# Side-chain swaps in a minibinder against a Bacillota peptidase

The target is a peptidase from Bacillota, or possibly one domain of it.

Target sequence: MKPLSSWIRVAEKKRRFSDKFGYNPTAPREIIFGPQEQSDYYENLLDKSLSENFDYLEIEYGWNADQIRERIEKEKYIFYDC

Starting binder sequence: QSSFSLNLSSKGELMELMIMMLISMIEDYVNNAKEMYKEVEESGSEEAREELIQYIERFIKLMIELIREFIKELQ

This is the structural model for those sequences.
Amino acid sequence: MKPLSSWIRVAEKKRRFSDKFGYNPTAPREIIFGPQEQSDYYENLLDKSLSENFDYLEIEYGWNADQIRERIEKEKYIFYDC
Amino acid sequence: QSSFSLNLSSKGELMELMIMMLISMIEDYVNNAKEMYKEVEESGSEEAREELIQYIERFIKLMIELIREFIKELQ
Repeated sequence: MKPLSSWIRVAEKKRRFSDKFGYNPTAPREIIFGPQEQSDYYENLLDKSLSENFDYLEIEYGWNADQIRERIEKEKYIFYDC
Repeated sequence: QSSFSLNLSSKGELMELMIMMLISMIEDYVNNAKEMYKEVEESGSEEAREELIQYIERFIKLMIELIREFIKELQ
């Protein structure tokens, strides 16, 4: 299990992200259950997004949801729920 | 009359941070579970259903572990 301090630090940055961009940056399950290195990568994207005022999480992880949506559309179905 | 002054310690601040962290995790859980449930409904896949059940089980275990670590920090 990742250290408690890591979970708290990421949660605080997610809160700041939500305040700036208007939505909860849902961590995918591979970040939640993955090793520290994946959590650090996610945290780095939060830091970049806050610093540069640009949503890097949408590109990295929302892009995965968009890929799933695109595949579903080819198969006649829309998965998107925003 | 009241012991509110005891809540100004660093433990009170830790409690607030822990509650914020737990709420953030529950929100992620709900959002991910809803997306996985849609996959199960739409696909009818046994594999998708097993992944959702496994996710729920793993998340519950993770929450218990984090709560235990939090209790250790209060001691």

All structures and effects on binding here are computed, so they are plausible estimates at best, not measurements.

(1) The binder swap p.Lys38Arg has a neutral predicted effect, and the starting design remains the reference, the best design so far. Neither side chain at this helix 1 position makes steady contact with the target. Elsewhere, binder Glu69 loses touch with target Met1.

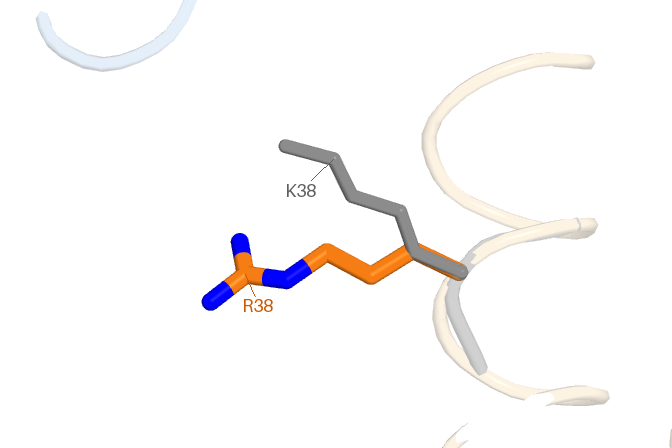
The p.Lys38Arg site with the old binder laid onto the new pose, the old side chain in gray and the new in orange; target residues, blue in close-ups, are too distant to appear. Each close-up shows one of several predicted models, with close polar atoms joined by dashes; the description keeps to bonds found in a majority of the models.

(2) The variant combining p.Met25Ile and p.Asn32Gln underperforms in silico. Ile25 rests against target Trp7 as methionine does, but Gln32 trades a hydrogen bond to the backbone of target Ala27 for contact with target Trp63. The longer amide may be poorly placed for that bond, although the branched isoleucine could also contribute. Both swaps are dropped.

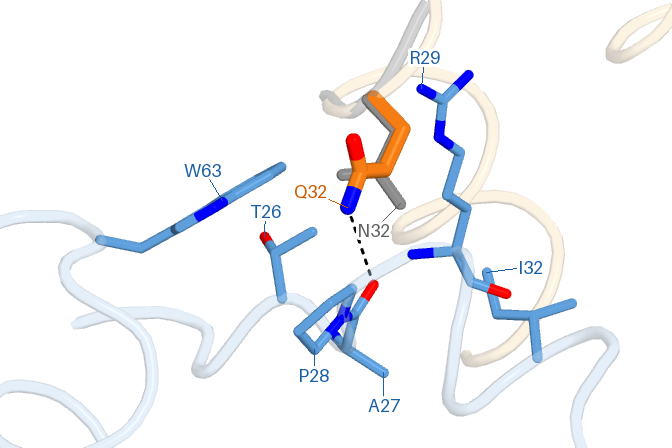
The p.Asn32Gln swap near target Ala27, Arg29 and Trp63.

(3) With p.Glu73Arg, predicted binding is essentially unchanged, and the reference stands. Either side chain at this end of helix 2 only grazes target Leu4, which may explain why reversing the charge matters so little.

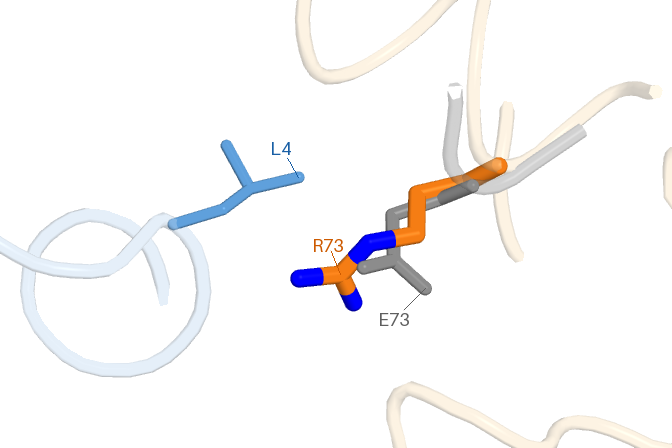
The p.Glu73Arg swap beside target Leu4.

(4) The p.Tyr55Phe variant is predicted to bind more tightly and becomes the reference. Both rings lie against target Arg29 and Phe33 from helix 2, so removing the hydroxyl plausibly suits a patch formed by an aromatic ring and the arginine's hydrocarbon stem. Binder Glu35 also gains contact with target Trp63, while binder Asp28 loses contact with target Thr26.

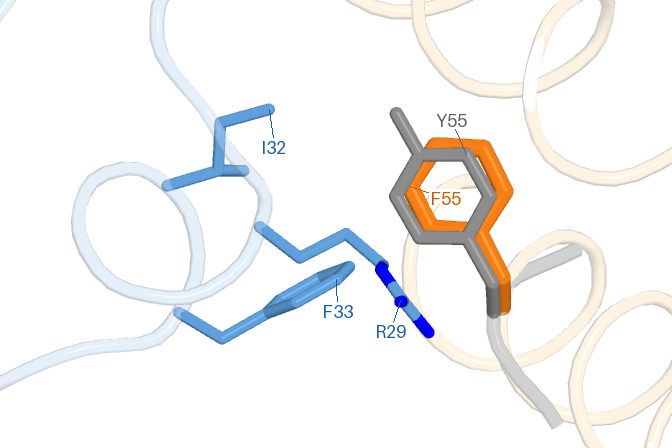
The p.Tyr55Phe swap with target Arg29, Ile32 and Phe33.

(5) For p.Asn31Leu, the predicted effect is strongly negative, and the swap is discarded. On helix 1, Asn31 both touches target Thr26 and hydrogen-bonds to it. Leucine still touches Thr26 and reaches target Gln67, but its side chain cannot form the bond. Nonpolar contact seems a poor substitute among these polar neighbors.

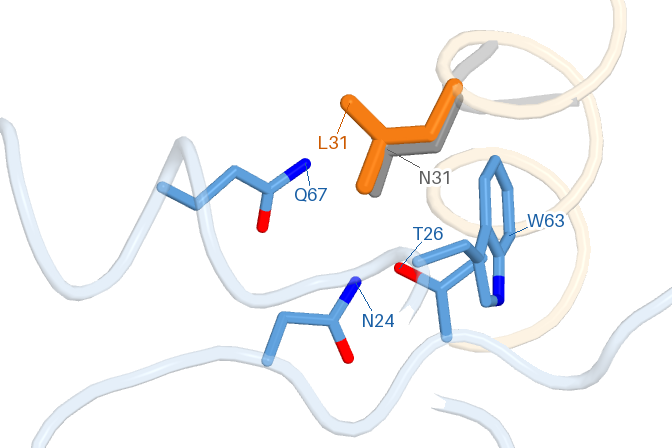
The p.Asn31Leu swap among target Asn24, Thr26, Trp63 and Gln67.

(6) Together, p.Glu65Tyr and p.Leu66Phe underperform by a wide margin in silico and are not kept. Tyr65 retains contact with target Met1, while Phe66 stays on target Trp7 but exchanges Met1 for Leu4. Binder Leu62 and Glu69 lose their contacts with target Phe33 and Met1, respectively. The bulkier rings may disturb the fit of helix 2, though their effects cannot be separated.

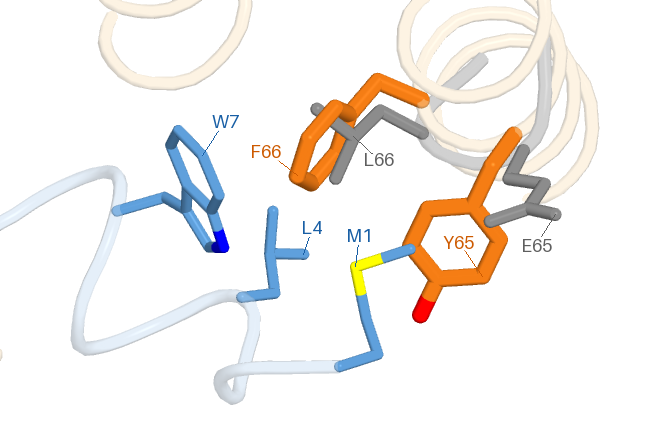
The p.Glu65Tyr and p.Leu66Phe swaps near target Met1, Leu4 and Trp7, with the old binder laid onto the new pose.

(7) The p.Tyr29Phe variant performs like the reference in silico and does not replace it. Neither ring engages the target steadily, so this hydroxyl appears unimportant to the interface. A hydrogen bond forms between binder Glu27 and target Asn24 without evident benefit.

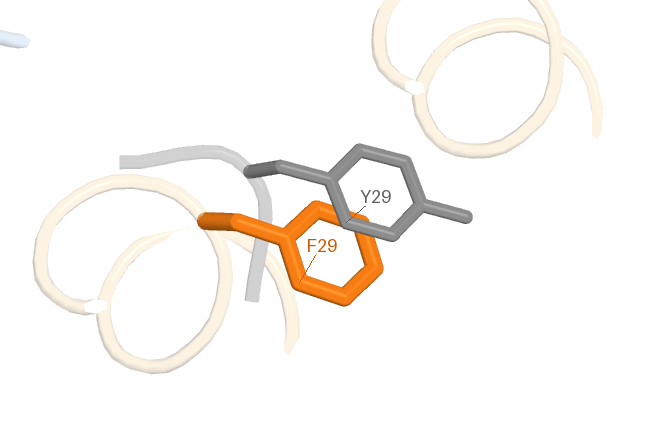
The p.Tyr29Phe swap, with no target residue near enough to draw.

(8) Pairing p.Met25Lys with p.Asp28Pro has a strongly negative predicted effect, and both are dropped. In the reference, Met25 leans on target Trp7, while Asp28 forms a salt bridge with target Lys14 and a hydrogen bond to the backbone of target Ala27. The variant cannot be placed reliably on the target, so its contacts are unknown. Lysine brings charge to a hydrophobic contact, and proline removes the carboxylate and may distort helix 1; either could be responsible.

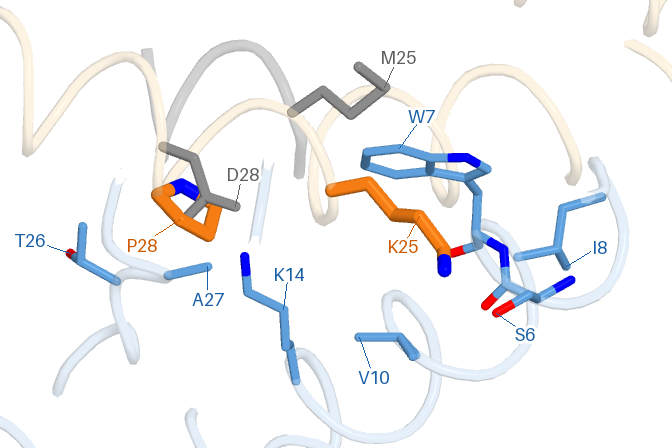
The p.Met25Lys and p.Asp28Pro variant laid onto the reference pose, with target Trp7, Lys14 and Ala27.

(9) The swap p.Met20Asn leaves predicted binding about level, so methionine stays. Met20 spans target Ala11, Glu12 and Arg15, whereas asparagine hydrogen-bonds to the backbone of Ala11. The new bond may offset the lost packing, or the position may contribute little.

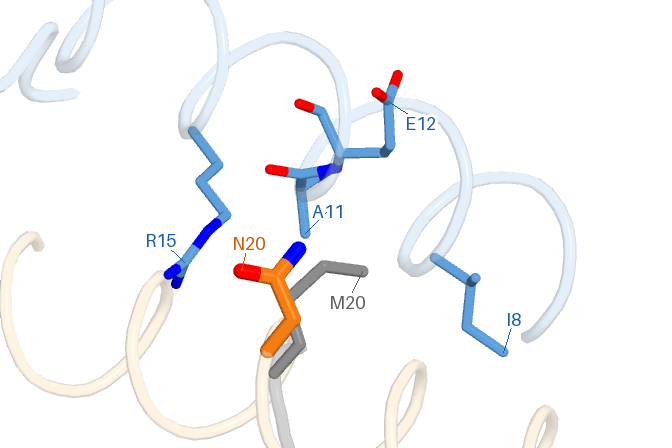
The p.Met20Asn swap facing target Ala11, Glu12 and Arg15.

(10) A variant carrying p.Asn31Ser and p.Ala48Asp is predicted to bind more weakly and is set aside. Ser31 preserves both the contact and the hydrogen bond with target Thr26, and position 48 has no steady target partner before or after. The contacts at these sites thus leave the loss unexplained. Serine's shorter reach or aspartate's low helix propensity might matter.

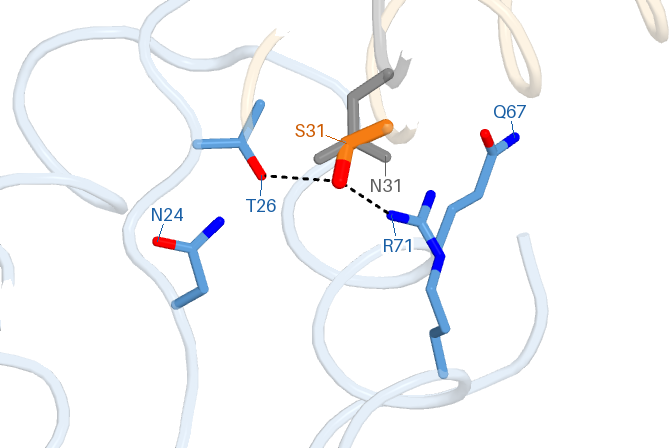
The p.Asn31Ser swap with target Asn24, Thr26, Gln67 and Arg71.

(11) The predicted effect of p.Leu17Phe is negative, and leucine is retained. Both side chains meet target Ile8 from helix 1, so no lost partner accounts for the result. A rigid ring may fit that aliphatic surface less well.

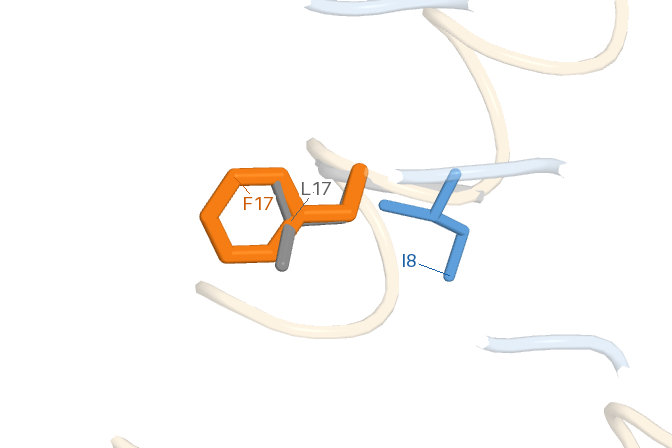
The p.Leu17Phe swap next to target Ile8.

(12) With p.Met20Phe and p.Asn31His, the binder underperforms in silico, and the reference holds. Phe20 keeps target Arg15 but leaves Ala11 and Glu12 for Lys14 and Asn24. His31 touches target Thr26 and Trp63 without the hydrogen bond to Thr26. Binder Glu16 gains a salt bridge with target Arg15, apparently too little to compensate. The missing hydrogen bond recalls variant 5, but the phenylalanine may share responsibility.

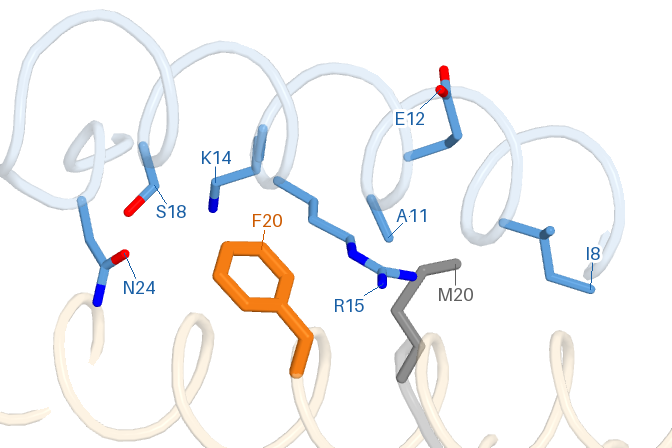
The p.Met20Phe swap among target Ala11, Glu12, Lys14, Arg15 and Asn24.

(13) The p.Asp28Gln and p.Glu35Trp variant is predicted to bind far more weakly and is rejected. Gln28 hydrogen-bonds to target Lys14 and the Ala27 backbone and reaches target Ile32, but being neutral it forfeits the salt bridge. Trp35 loses the glutamate's contact with target Trp63 and finds no steady replacement. The binder shifts, and its Asn31 parts from target Thr26. Lost charge, added bulk or both could be the cause.

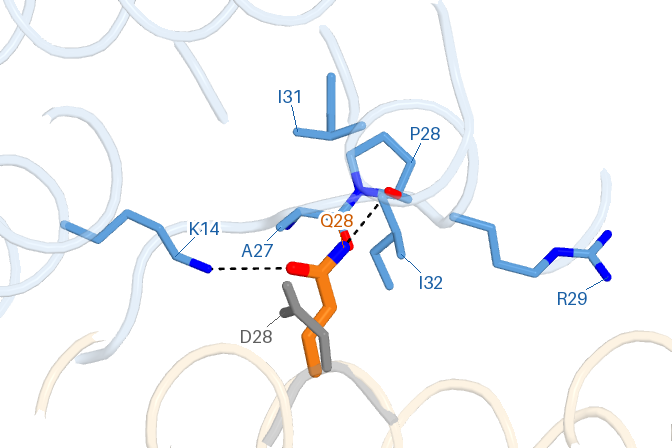
The p.Asp28Gln swap near target Lys14, Ala27 and Ile32, with the old binder laid onto the new pose.

(14) Combining p.Ser24Trp with p.Asn32Ser gives a large negative predicted effect, and neither is kept. Ser24 sits against target Ala11 and hydrogen-bonds to target Lys14; tryptophan spreads over target Lys14, Ser18, Asn24 and Pro25, bonding to Asn24 instead. Ser32 touches target Arg29, giving up Trp63 and the bond to the Ala27 backbone. The binder moves, and its Asp28 also loses its bond to that backbone. The indole may force this movement, although shortening residue 32 could also loosen the fit.

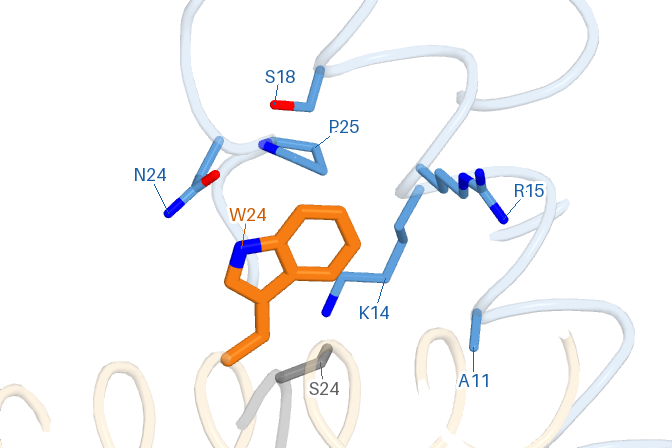
The p.Ser24Trp swap with target Lys14, Ser18, Asn24 and Pro25.

(15) The swaps p.Phe4Val and p.Arg58Met are jointly neutral in silico and are not carried forward. Val4 lacks the phenylalanine's contact with target Ser5, while Met58 lies against target Phe33 as arginine does. This suggests that position 58 contributes through its hydrocarbon portion more than its charge.

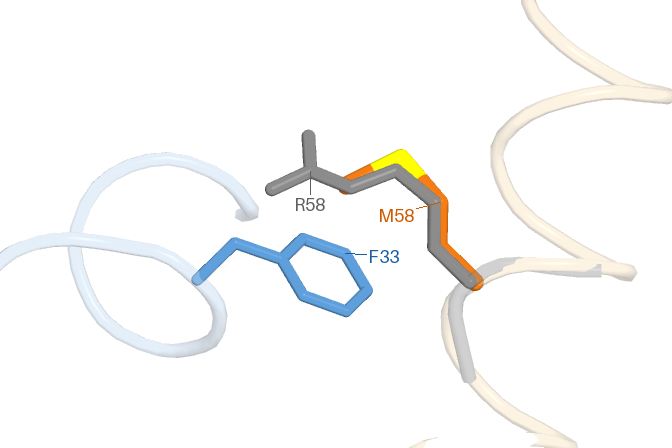
The p.Arg58Met swap beside target Phe33.

(16) For p.Met20Glu, no appreciable change in binding is predicted, and the reference stays. Glutamate gives up target Ala11 and Glu12 but remains against Arg15 and forms a salt bridge with it. As in variant 9, a polar interaction replaces packing without net gain, perhaps because water competes for this site.

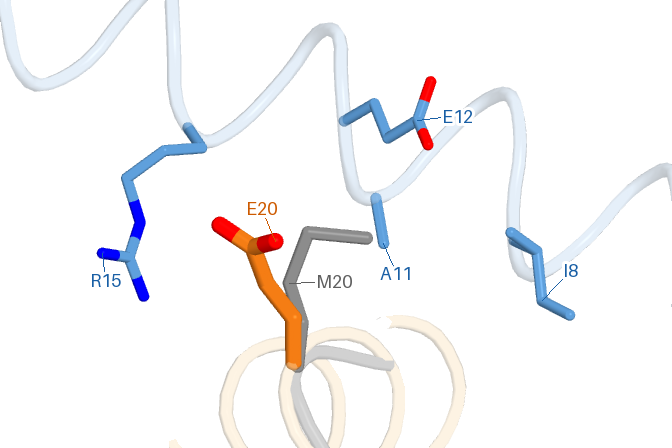
The p.Met20Glu swap facing target Ala11, Glu12 and Arg15.

(17) The variant with p.Glu35Lys and p.Phe70Met outperforms the reference in silico and replaces it. Lys35 keeps the contact with target Trp63 while removing a negative charge close to target Asp66. Met70 settles against target Leu4, which phenylalanine only brushes. Relief of charge repulsion and a more adaptable hydrophobic side chain are both plausible causes, and neither swap is tested alone.

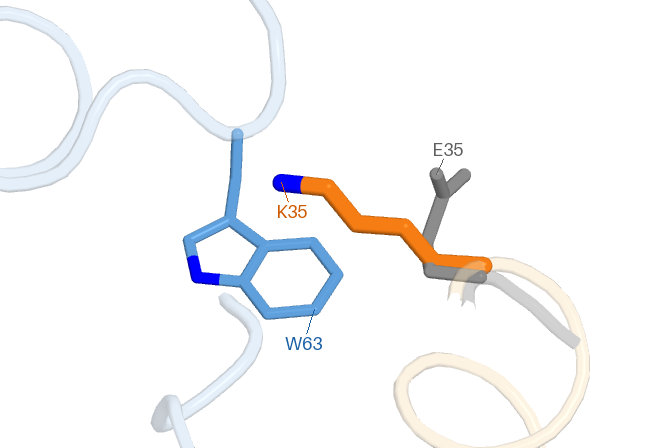
The p.Glu35Lys swap next to target Trp63.

Variant 17 is the best design overall. It carries p.Glu35Lys, p.Tyr55Phe and p.Phe70Met, has a confidently modelled interface, and is predicted to bind far more tightly than the starting design.

Final binder sequence: QSSFSLNLSSKGELMELMIMMLISMIEDYVNNAKKMYKEVEESGSEEAREELIQFIERFIKLMIELIREMIKELQ

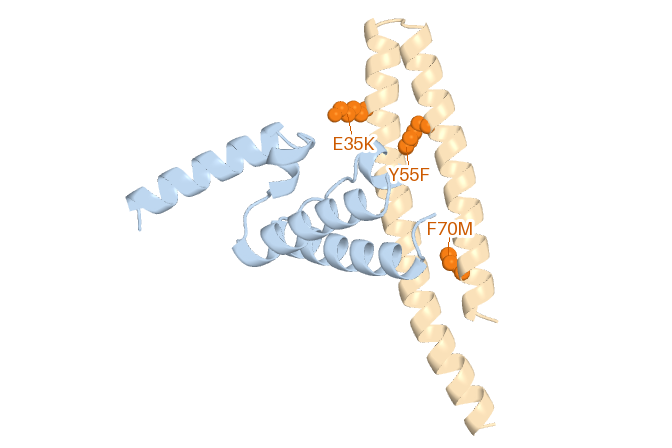
The final complex, with the target in pale blue, the binder in pale orange and the side chains from p.Glu35Lys, p.Tyr55Phe and p.Phe70Met as orange spheres.

The predictions favor a binder with compact polar side chains along the middle of helix 1. Binder Ser24 and the negatively charged Asp28 engage target Lys14, binder Asp28 and Asn32 bond to the target backbone at Ala27, and binder Asn31 bonds to target Thr26. Every variant altering this group fares worse, although only Asn31 is changed in isolation.

Beside this group, the predictions favor hydrophobic contact of moderate bulk. Binder Met21, Met25, Leu62, Leu66 and Met70 cover the target patch of Met1, Leu4, Trp7 and Ile8. Phenylalanine is preferred to tyrosine at binder position 55, against target Arg29 and Phe33, and lysine at position 35, near target Trp63, is favored in combination with Met70. Binder positions 20, 29, 38, 58 and 73 each accept at least one alternative without gain. The changes to avoid are leucine at 31 and phenylalanine at 17 and, on the less direct evidence of paired swaps, loss of the charge at 28, lysine at 25, and aromatic side chains at 24, 35, 65 and 66.